Q: A lysine on one of the target's helices pairs with a glutamate in the antibody's heavy-chain CDR-H3. The target is a transmembrane protein from Mucoromycotina, possibly just one domain, and the binder is an Fv.

Target: MLVLRRFLSTAKKEATIYQGPLANVAKKLKLFSITSLGLGTSISPLVFMIDVPVPMVAKTALVGAAIATSAASTGLIQWVMSPYVTKITQTQPDQITLHTLNLLAKEHQTTVPVSALAPSTRIFTTWMVTDPEAAKAFVAGRPAKPKSLFYIHPELCEEESEIKTIVDKVGVGQGF

Starting design: VH: QVQLQQSGPELVKPGASVKISCKASGYTSKNYVISWVKQRPGEGPEWIGRIWLDDGDTSSTGKFKDKATLTADKSSNTAYIHLSSLTSEDSAVYFCARQGVVGEFDYWGQGTTLTVSS VL: DIQMTQSPASLSASVGEAVTITCRLSENSYNAVAWYQQKQGKSPQLLVYRASKLAEGVPSRFSGSGSGTQFSLKINSLQPEDFGTYYCQHVYDGIVTFGGGTKLEIK

The two are predicted to dock like this:
């Protein structure tokens, strides 16, 4: 009800403190998986229009198998690549903004206090958010659902850098 | 081995200005955030603001916007706080401290006593 | 701003006793809470950060706990050098706030 906040009179400009080395690969894989699924689904009716001496049951089975295979691979790629951090930026010393990719390979920004990060317990992730309410997220400037799982490469952080200090204080999960 | 050495005590008259220094040494991080804290006798600490030594960017509370100005000299690794239009309410011990990445102040200067009296 | 209420304001205890100091926040700090010890005429010294992590060189008789809006500092088996004033501190959205302090005295 009554919440009075002190406003900071000045603020540090946003700075990039980490760049994911596979950011472009992650984007291309997400785009490839969606495009592949879309194309396969879109051309499936043509199988039923072709006049070939093959039973309708066989045509249906082949189309179903192709779509199921493409959907499964798309789901796996999206699940594995969702937590991949493309970059990290910072404007306050106590919090960071983790940039990831959404389903359509668009930038998804999650801002979280460093104190709310912990080593992750899930495979293919290294950090998790301990309290989901700590994070805020945006896509193209619009509010979005925050991510709670992330993958960073701790071995690529430069010694004595800001990001290395954060990694050392937070720790990391196995990542596999 | 991080050390923060502050300038000595100040005795000034109302309406004057003062500049307190904080020299940092022994740090191992490329980025160095120095916060300033005011503590009146018998009271708890009160955060004033912070400065990034690498580029001189600052952030501070609105309460101290017209009272305190934070500056830095990167070549000497020294942060400064300039206090203007001093009143008796500004009499306190002023500390500088290094701010860590989870918000903790892990190293503190020895403090600078400011006394404003006529 | 997040308000911090630290209790008790003063506390008397004997060497060897265990004591607990609490800090209550008006809003969740997401465990960005630190504890400091300040002796008369000296600078504060960090004891605990991130609510429960001991700072380097701090004896294991100190421990921090809590989450959400309530945090505690516990000192097991008080020593003569532990008497002084203790402060909690939090940071949220770049804003740093300190508690009012707890003076710990020899009984």
């Amino acid at each position: 009800m009554l919440v009075l906040r002190r406003f900071l009179s000045t603020a540090k400009k946003e700075a990039t403190i980490y760049q994911g080395p596979l950011a472009n690969v992650a984007k291309k894989l997400k785009l490839f998986s969606i495009t592949s699924l879309g194309l396969g689904t879109s051309i499936s009716p043509l199988v039923f229009m072709i006049d070939v001496p093959v039973p309708m049951v066989a045509k249906t089975a082949l189309v179903g198998a192709a779509i199921a295979t493409s959907a499964a691979s798309t789901g796996l790629i999206q699940w594995v690549m969702s937590p991949y951090v493309t970059k990290i930026t910072q404007t306050q010393p106590d919090q960071i903004t983790l940039h990831t990719l959404n389903l359509l390979a668009k930038e998804h920004q999650t801002t979280v206090p460093v104190s709310a990060l912990a080593p992750s317990t899930r495979i293919f992730t290294t950090w998790m958010v301990t309290d989901p309410e700590a994070a805020k997220a945006f896509v193209a400037g619009r509010p979005a659902k925050p991510k709670s799982l992330f993958y960073i490469h701790p071995e690529l952080c430069e010694e004595e850098s800001e990001i290395k200090t954060i990694v050392d204080k937070v720790g990391v999960g196995q990542g596999f | 081995q991080v050390q923060l050495q502050q300038s000595g005590p100040e005795l000034v008259k109302p309406g004057a200005s003062v500049k307190i220094s904080c020299k940092a040494s022994g740090y191992t991080s490329k980025n160095y955030v120095i916060s300033w804290v005011k503590q009146r006798p018998g009271e708890g600490p009160e955060w004033i603001g912070r400065i990034w030594l690498d580029d001189g960017d600052t952030s501070s509370t609105g309460k101290f916007k017209d009272k305190a100005t934070l500056t830095a000299d990167k070549s000497s690794n020294t942060a400064y706080i300039h206090l203007s239009s001093l009143t008796s309410e500004d009499s306190a011990v002023y500390f500088c401290a290094r701010q860590g990445v989870v918000g903790e102040f892990d190293y503190w200067g020895q403090g600078t006593t400011l006394t404003v009296s006529s | 701003d997040i308000q911090m209420t630290q209790s008790p304001a003063s506390l008397s205890a004997s060497v060897g006793e265990a004591v607990t100091i609490t800090c209550r926040l008006s809003e969740n700090s997401y465990n960005a809470v630190a504890w400091y010890q300040q002796k008369q005429g000296k600078s504060p010294q960090l004891l605990v950060y991130r609510a429960s992590k001991l700072a380097e060189g701090v004896p294991s008789r100190f421990s921090g706990s809590g989450s959400g809006t309530q945090f505690s500092l516990k000192i097991n088996s008080l020593q003569p050098e532990d008497f002084g004033t203790y402060y909690c501190q939090h940071v949220y959205d770049g804003i740093v706030t300190f508690g009012g302090g707890t003076k710990l005295e020899i009984k």

How are mutations judged?

A: Structures and outcomes alike are computed, not measured, with each effect resting on how a model scores the predicted interface. Each design is compared with the parent, the best so far. Numbering is sequential along each chain.

Q: What do heavy-chain E104L and light-chain I95V do?

A: Glu104 makes that salt bridge, to target Lys169, and Ile95 rests against target Arg6 and Leu8. Predicted binding is greatly reduced, and no reliable pose emerges. Leucine cannot pair with a charge, which may contribute.

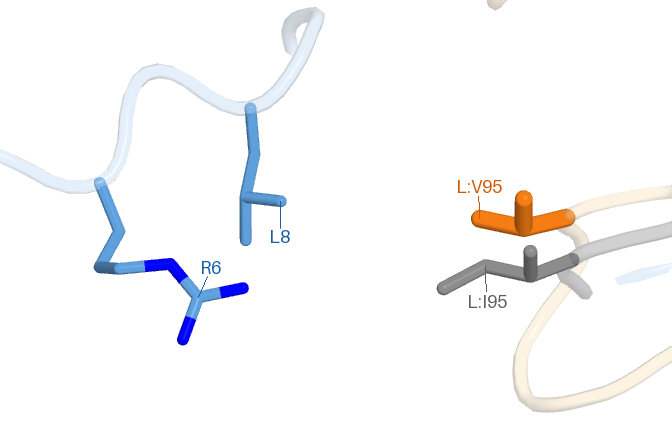
Light-chain I95V by target Arg6 and Leu8, with the old side chain gray, the new one orange and target residues blue. Dashes in these pictures mark polar contacts in a single prediction; a bond that most other predictions lack is treated as absent in the text.

Q: And heavy-chain K30R with light-chain D93R?

A: Lys30 pairs with target Glu158 and bonds backbone to backbone with Glu160, while Asp93 grazes target Leu8, Asp94 and Gln95. This is a far poorer predicted binder. Its placement is too uncertain to show why.

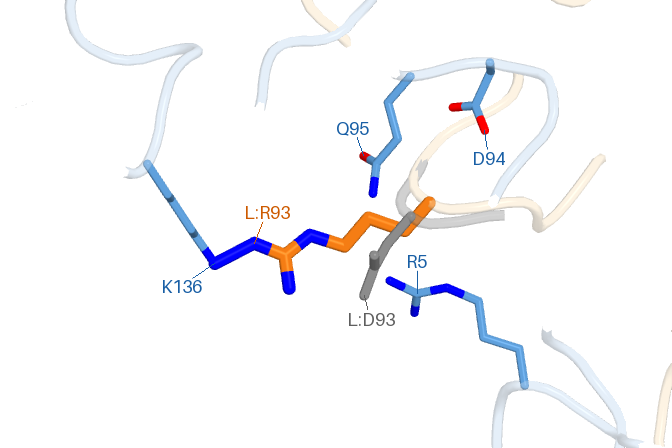
Light-chain D93R near target Asp94 and Gln95.

Q: What about heavy-chain E104Q and light-chain Y30D?

A: Glu104 holds the Lys169 bridge. Tyr30 lies against target Asp131, Glu133 and Ala134, with hydrogen bonds to Ser115 and Glu133. The pair is predicted to weaken binding sharply, leaving no dependable pose. Glutamine lacks the bridging charge, and aspartate may be repelled by that acidic patch.

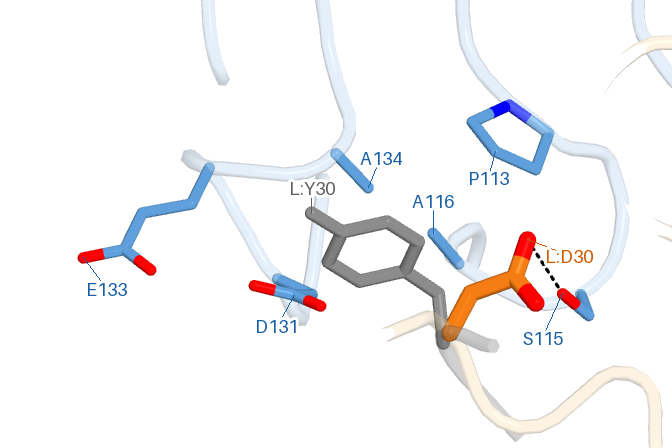
Light-chain Y30D near target Ser115, Asp131, Glu133 and Ala134.

Q: How do heavy-chain W52F and V102H fare?

A: Trp52, in CDR-H2, contacts target Lys12 and Pro93, and Val102 meets target Val114. The design is far inferior by the score and cannot be placed with confidence. A smaller ring or a more polar neighbor for Val114 could each cost nonpolar contact.

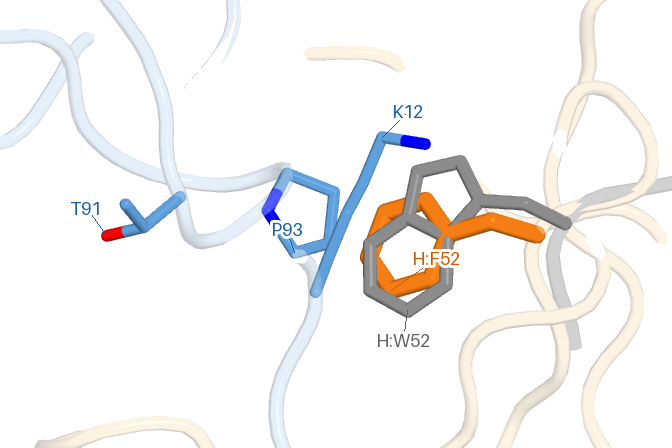
Heavy-chain W52F, overlaid on the parent's pose, with target Lys12 and Pro93.

Q: What of heavy-chain Q99F with light-chain N31D and V91T?

A: Gln99 only brushes target Pro93, Asn31 skims target Ser115, and Val91 sits against target Asp94. Predicted binding is improved, so this becomes the parent. Phe99 packs against Pro93, Thr91 stays on Asp94, and Asp31 has no lasting contact. The pose shifts: heavy-chain Ser29 bonds to target Glu162 and light-chain Tyr30 reaches target Pro113, while heavy-chain Arg50 loses its bond to target Gln92. Aromatic rings suit proline, so Phe99 plausibly helps, though its share is not isolated.

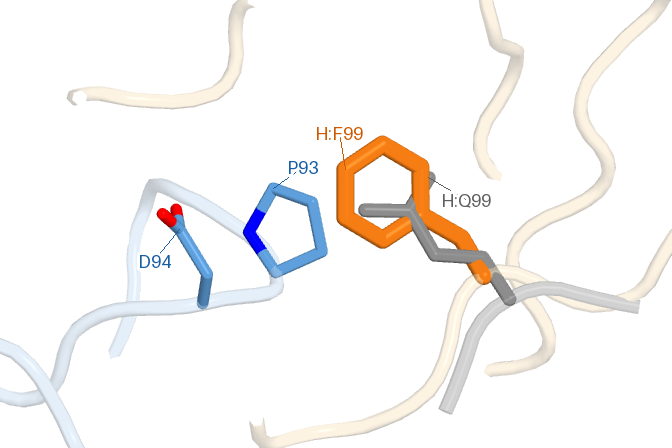
Heavy-chain Q99F beside target Pro93 and Asp94.

Q: And heavy-chain D54S and D55A with light-chain R50L?

A: Asp54 is at the edge of target Lys12, Asp55 forms a salt bridge with it, and Arg50 bonds to the backbone of target Ser115 and Leu117. Predicted binding is essentially unchanged, and the parent stays. Ser54 and Ala55 make no steady contact, while Leu50 lies on target Ser115 and Val170. Either the lost bonds matter little or new packing offsets them.

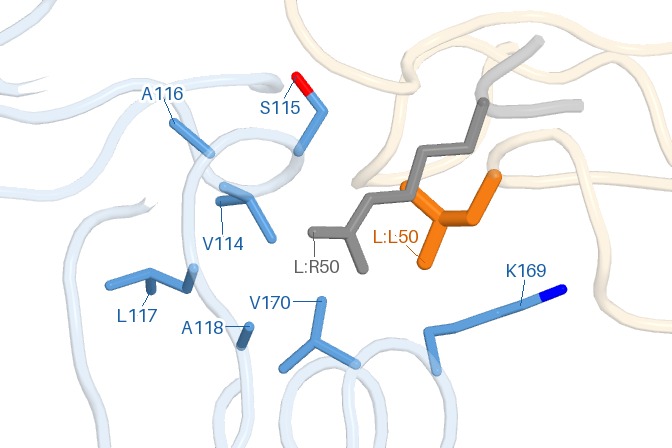
Light-chain R50L near target Ser115, Leu117 and Val170.

Q: What happens with heavy-chain W52S and D55S plus light-chain G94A?

A: Trp52 now spans target Lys12, Gln90, Gln92 and Pro93. Asp55 pairs with Lys12, and the Gly94 backbone bonds to target Asp94. These mutations are predicted to destabilize the complex. Neither serine holds on to the target, while Ala94 keeps the bond and adds contact with Gln92. Since the previous design tolerates losing Asp55, the missing tryptophan is the likelier cause.

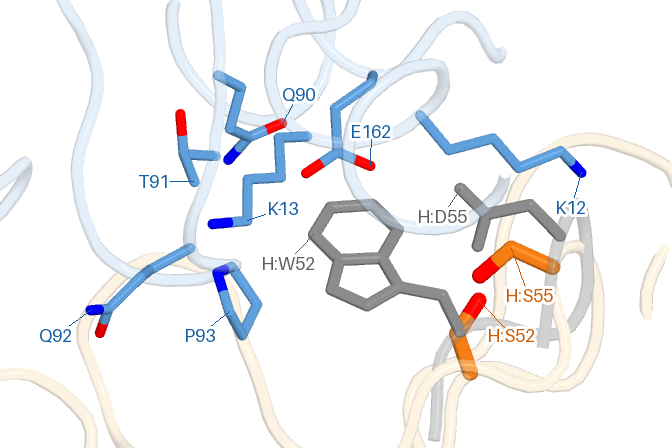
Heavy-chain W52S and D55S with target Lys12, Gln90, Gln92 and Pro93.

Q: How about heavy-chain R50K and light-chain A32S?

A: Arg50 lightly touches target Gln92 and Pro93, as Ala32 does target Ser115. The result is a poorer predicted binder. Lys50 bonds to Gln92 and packs against Pro93, and Ser32 remains peripheral. However, light-chain Thr91 and Gly94 both let go of target Asp94, and heavy-chain Trp52 leaves target Gln90, which may outweigh the gain.

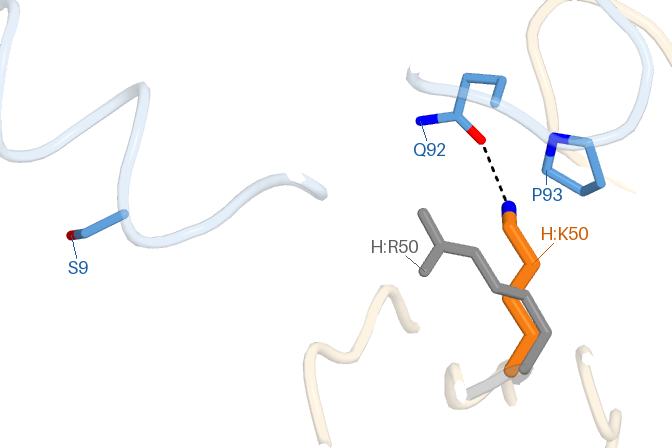
Heavy-chain R50K next to target Gln92 and Pro93.

Q: And heavy-chain W52E with V101R?

A: Trp52 covers target Lys12 and the stretch around Pro93, while Val101 nestles against Thr165, Ile166 and Lys169 on the target helix. Predicted binding falls steeply, with no trustworthy pose. Both mutations put charge where nonpolar packing was, and arginine may also repel Lys169.

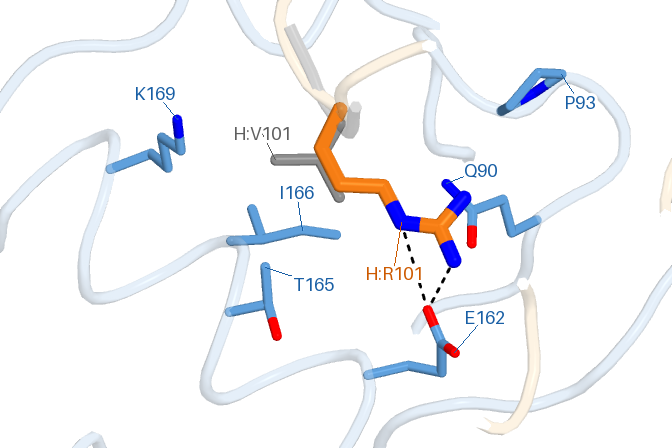
Heavy-chain V101R by target Thr165, Ile166 and Lys169.

Q: What do heavy-chain Y32R and E104I do with light-chain Y49G?

A: Tyr32 has no stable contact, Glu104 bridges to target Lys169, and the framework residue Tyr49 leans on the same lysine. The combination is predicted to destabilize the complex severely. The pose is unresolved, but removing both of these lysine partners is a plausible cause.

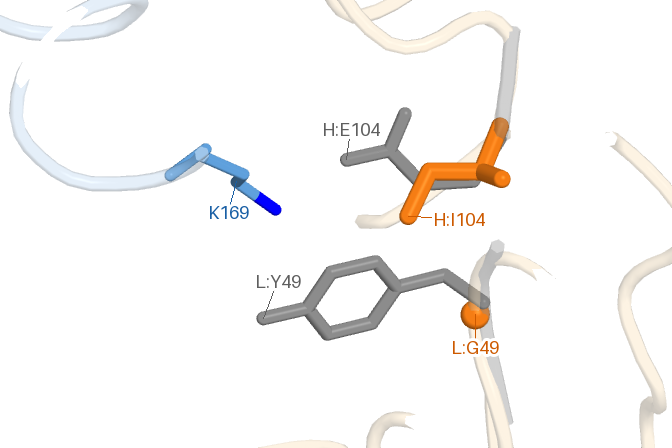
Heavy-chain E104I and light-chain Y49G, overlaid on the parent's pose, with target Lys169.

Q: What about heavy-chain V101L and D106P?

A: Val101 sits on the target helix, and Asp106 just reaches target Lys169. By the score, this design is much inferior. Leu101 keeps the same helix contacts, Pro106 has none, and light-chain Tyr49 slips off Lys169. The contacts do not explain so large a drop, although proline might distort CDR-H3.

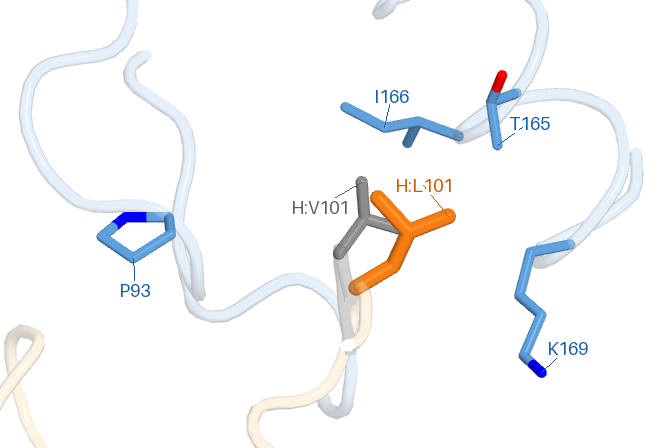
Heavy-chain V101L against target Thr165, Ile166 and Lys169.

Q: And heavy-chain T58I and E104R with light-chain Y30P?

A: Thr58 has no persistent contact in this parent, Glu104 pairs with target Lys169, and Tyr30 lies on target Pro113 and Ala134. Predicted binding is drastically reduced, and no clear pose forms. Arginine would face a like charge, and proline removes the aromatic surface, so either could be responsible.

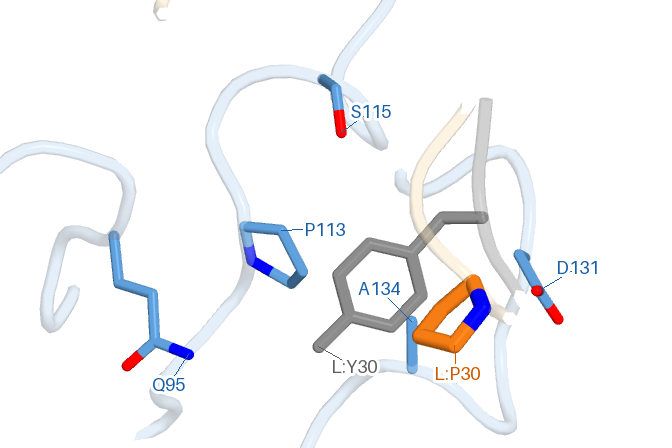
Light-chain Y30P, overlaid on the parent's pose, with target Pro113 and Ala134.

Q: How do heavy-chain N31M and E104Y fare with light-chain D93G?

A: Asn31 hydrogen-bonds to target Glu162, Glu104 bridges to Lys169, and Asp93 bonds to target Gln95. Together the mutations are predicted to weaken binding greatly. The model finds no convincing placement, perhaps because all these polar side chains go at once.

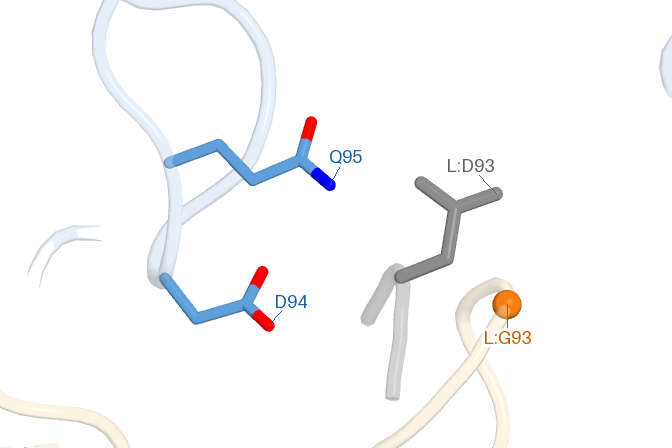
Light-chain D93G, overlaid on the parent's pose, with target Asp94 and Gln95.

Q: What of heavy-chain D57E and light-chain T91V?

A: Asp57 rests against target Lys12, and Thr91 against target Asp94. This is a poorer predicted binder. Both contacts survive, and Glu57 adds a bond to the backbone of target Lys13, but heavy-chain Trp52 loses target Gln90 and Gln92. The longer acid may displace the tryptophan, or threonine may suit Asp94 better than valine does.

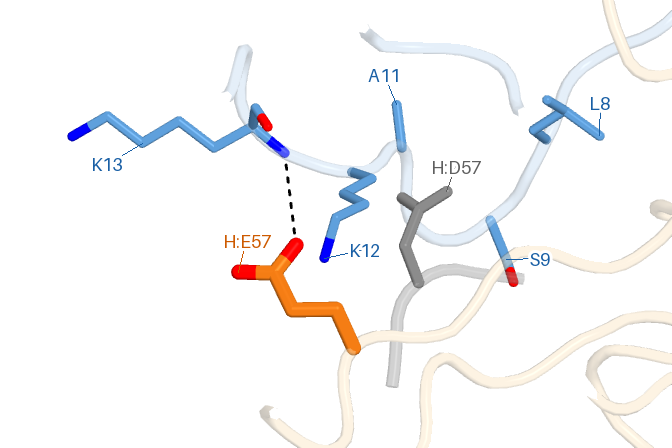
Heavy-chain D57E near target Lys12 and Lys13.

Q: And light-chain Y49H with Y92K?

A: Tyr49 leans on target Lys169, and Tyr92 grazes target Asp94. The pair is predicted to strengthen binding and is carried forward. Both new side chains only skim those same partners, while light-chain Arg50 moves its bonding from the backbone of target Ser115 and Leu117 to that of Lys169. Lys92 may favor the nearby acid, but the contacts offer no clear explanation.

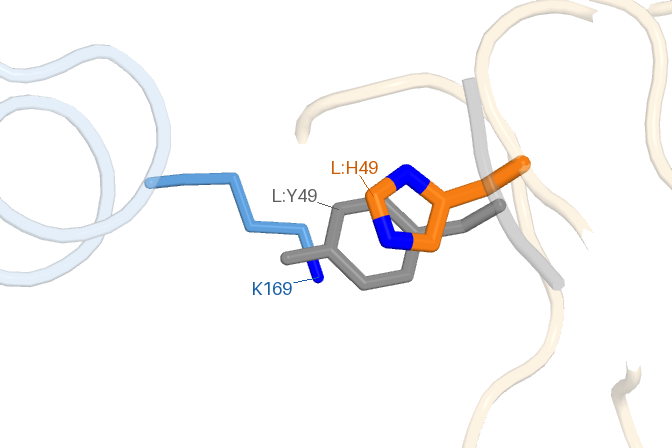
Light-chain Y49H beside target Lys169.

Q: Which design is best overall?

A: That one, carrying heavy-chain Q99F and light-chain N31D, V91T, Y49H and Y92K. It is a better predicted binder than the start, with a moderately confident interface.

Final design: VH: QVQLQQSGPELVKPGASVKISCKASGYTSKNYVISWVKQRPGEGPEWIGRIWLDDGDTSSTGKFKDKATLTADKSSNTAYIHLSSLTSEDSAVYFCARFGVVGEFDYWGQGTTLTVSS VL: DIQMTQSPASLSASVGEAVTITCRLSENSYDAVAWYQQKQGKSPQLLVHRASKLAEGVPSRFSGSGSGTQFSLKINSLQPEDFGTYYCQHTKDGIVTFGGGTKLEIK

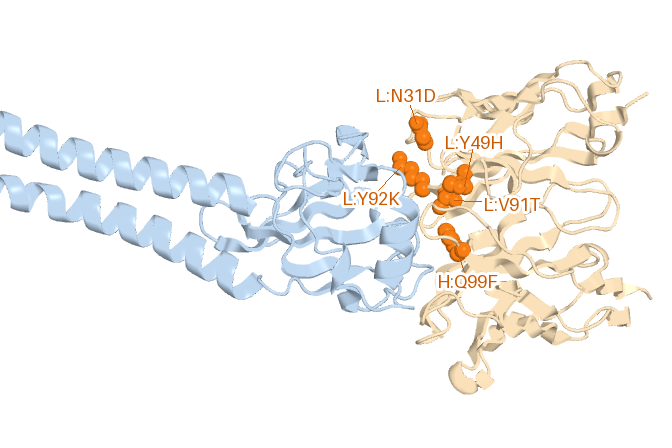
The final complex, with the target pale blue, the binder pale orange and side chains that differ from the start as orange spheres.

Q: What does this target want from a binder?

A: On the target helix, the predictions favor an acid at heavy-chain 104 for Lys169, with compact nonpolar valines at heavy-chain 101 against Thr165 and Ile166 and at 102 against Val114. They favor aromatics around target Pro93, from heavy-chain Trp52 and Phe99, and light-chain Tyr30 over target Pro113 and Ala134. Light-chain Thr91, Asp93 and Gly94 meet target Asp94 and Gln95. Heavy-chain aspartates surround target Lys12, though those at 54 and 55 appear replaceable.

They disfavor removing the charge of heavy-chain Glu104, shrinking heavy-chain Trp52 or light-chain Tyr30, and putting a positive charge against Lys169. Every design changes several residues together, so each of these preferences is an inference.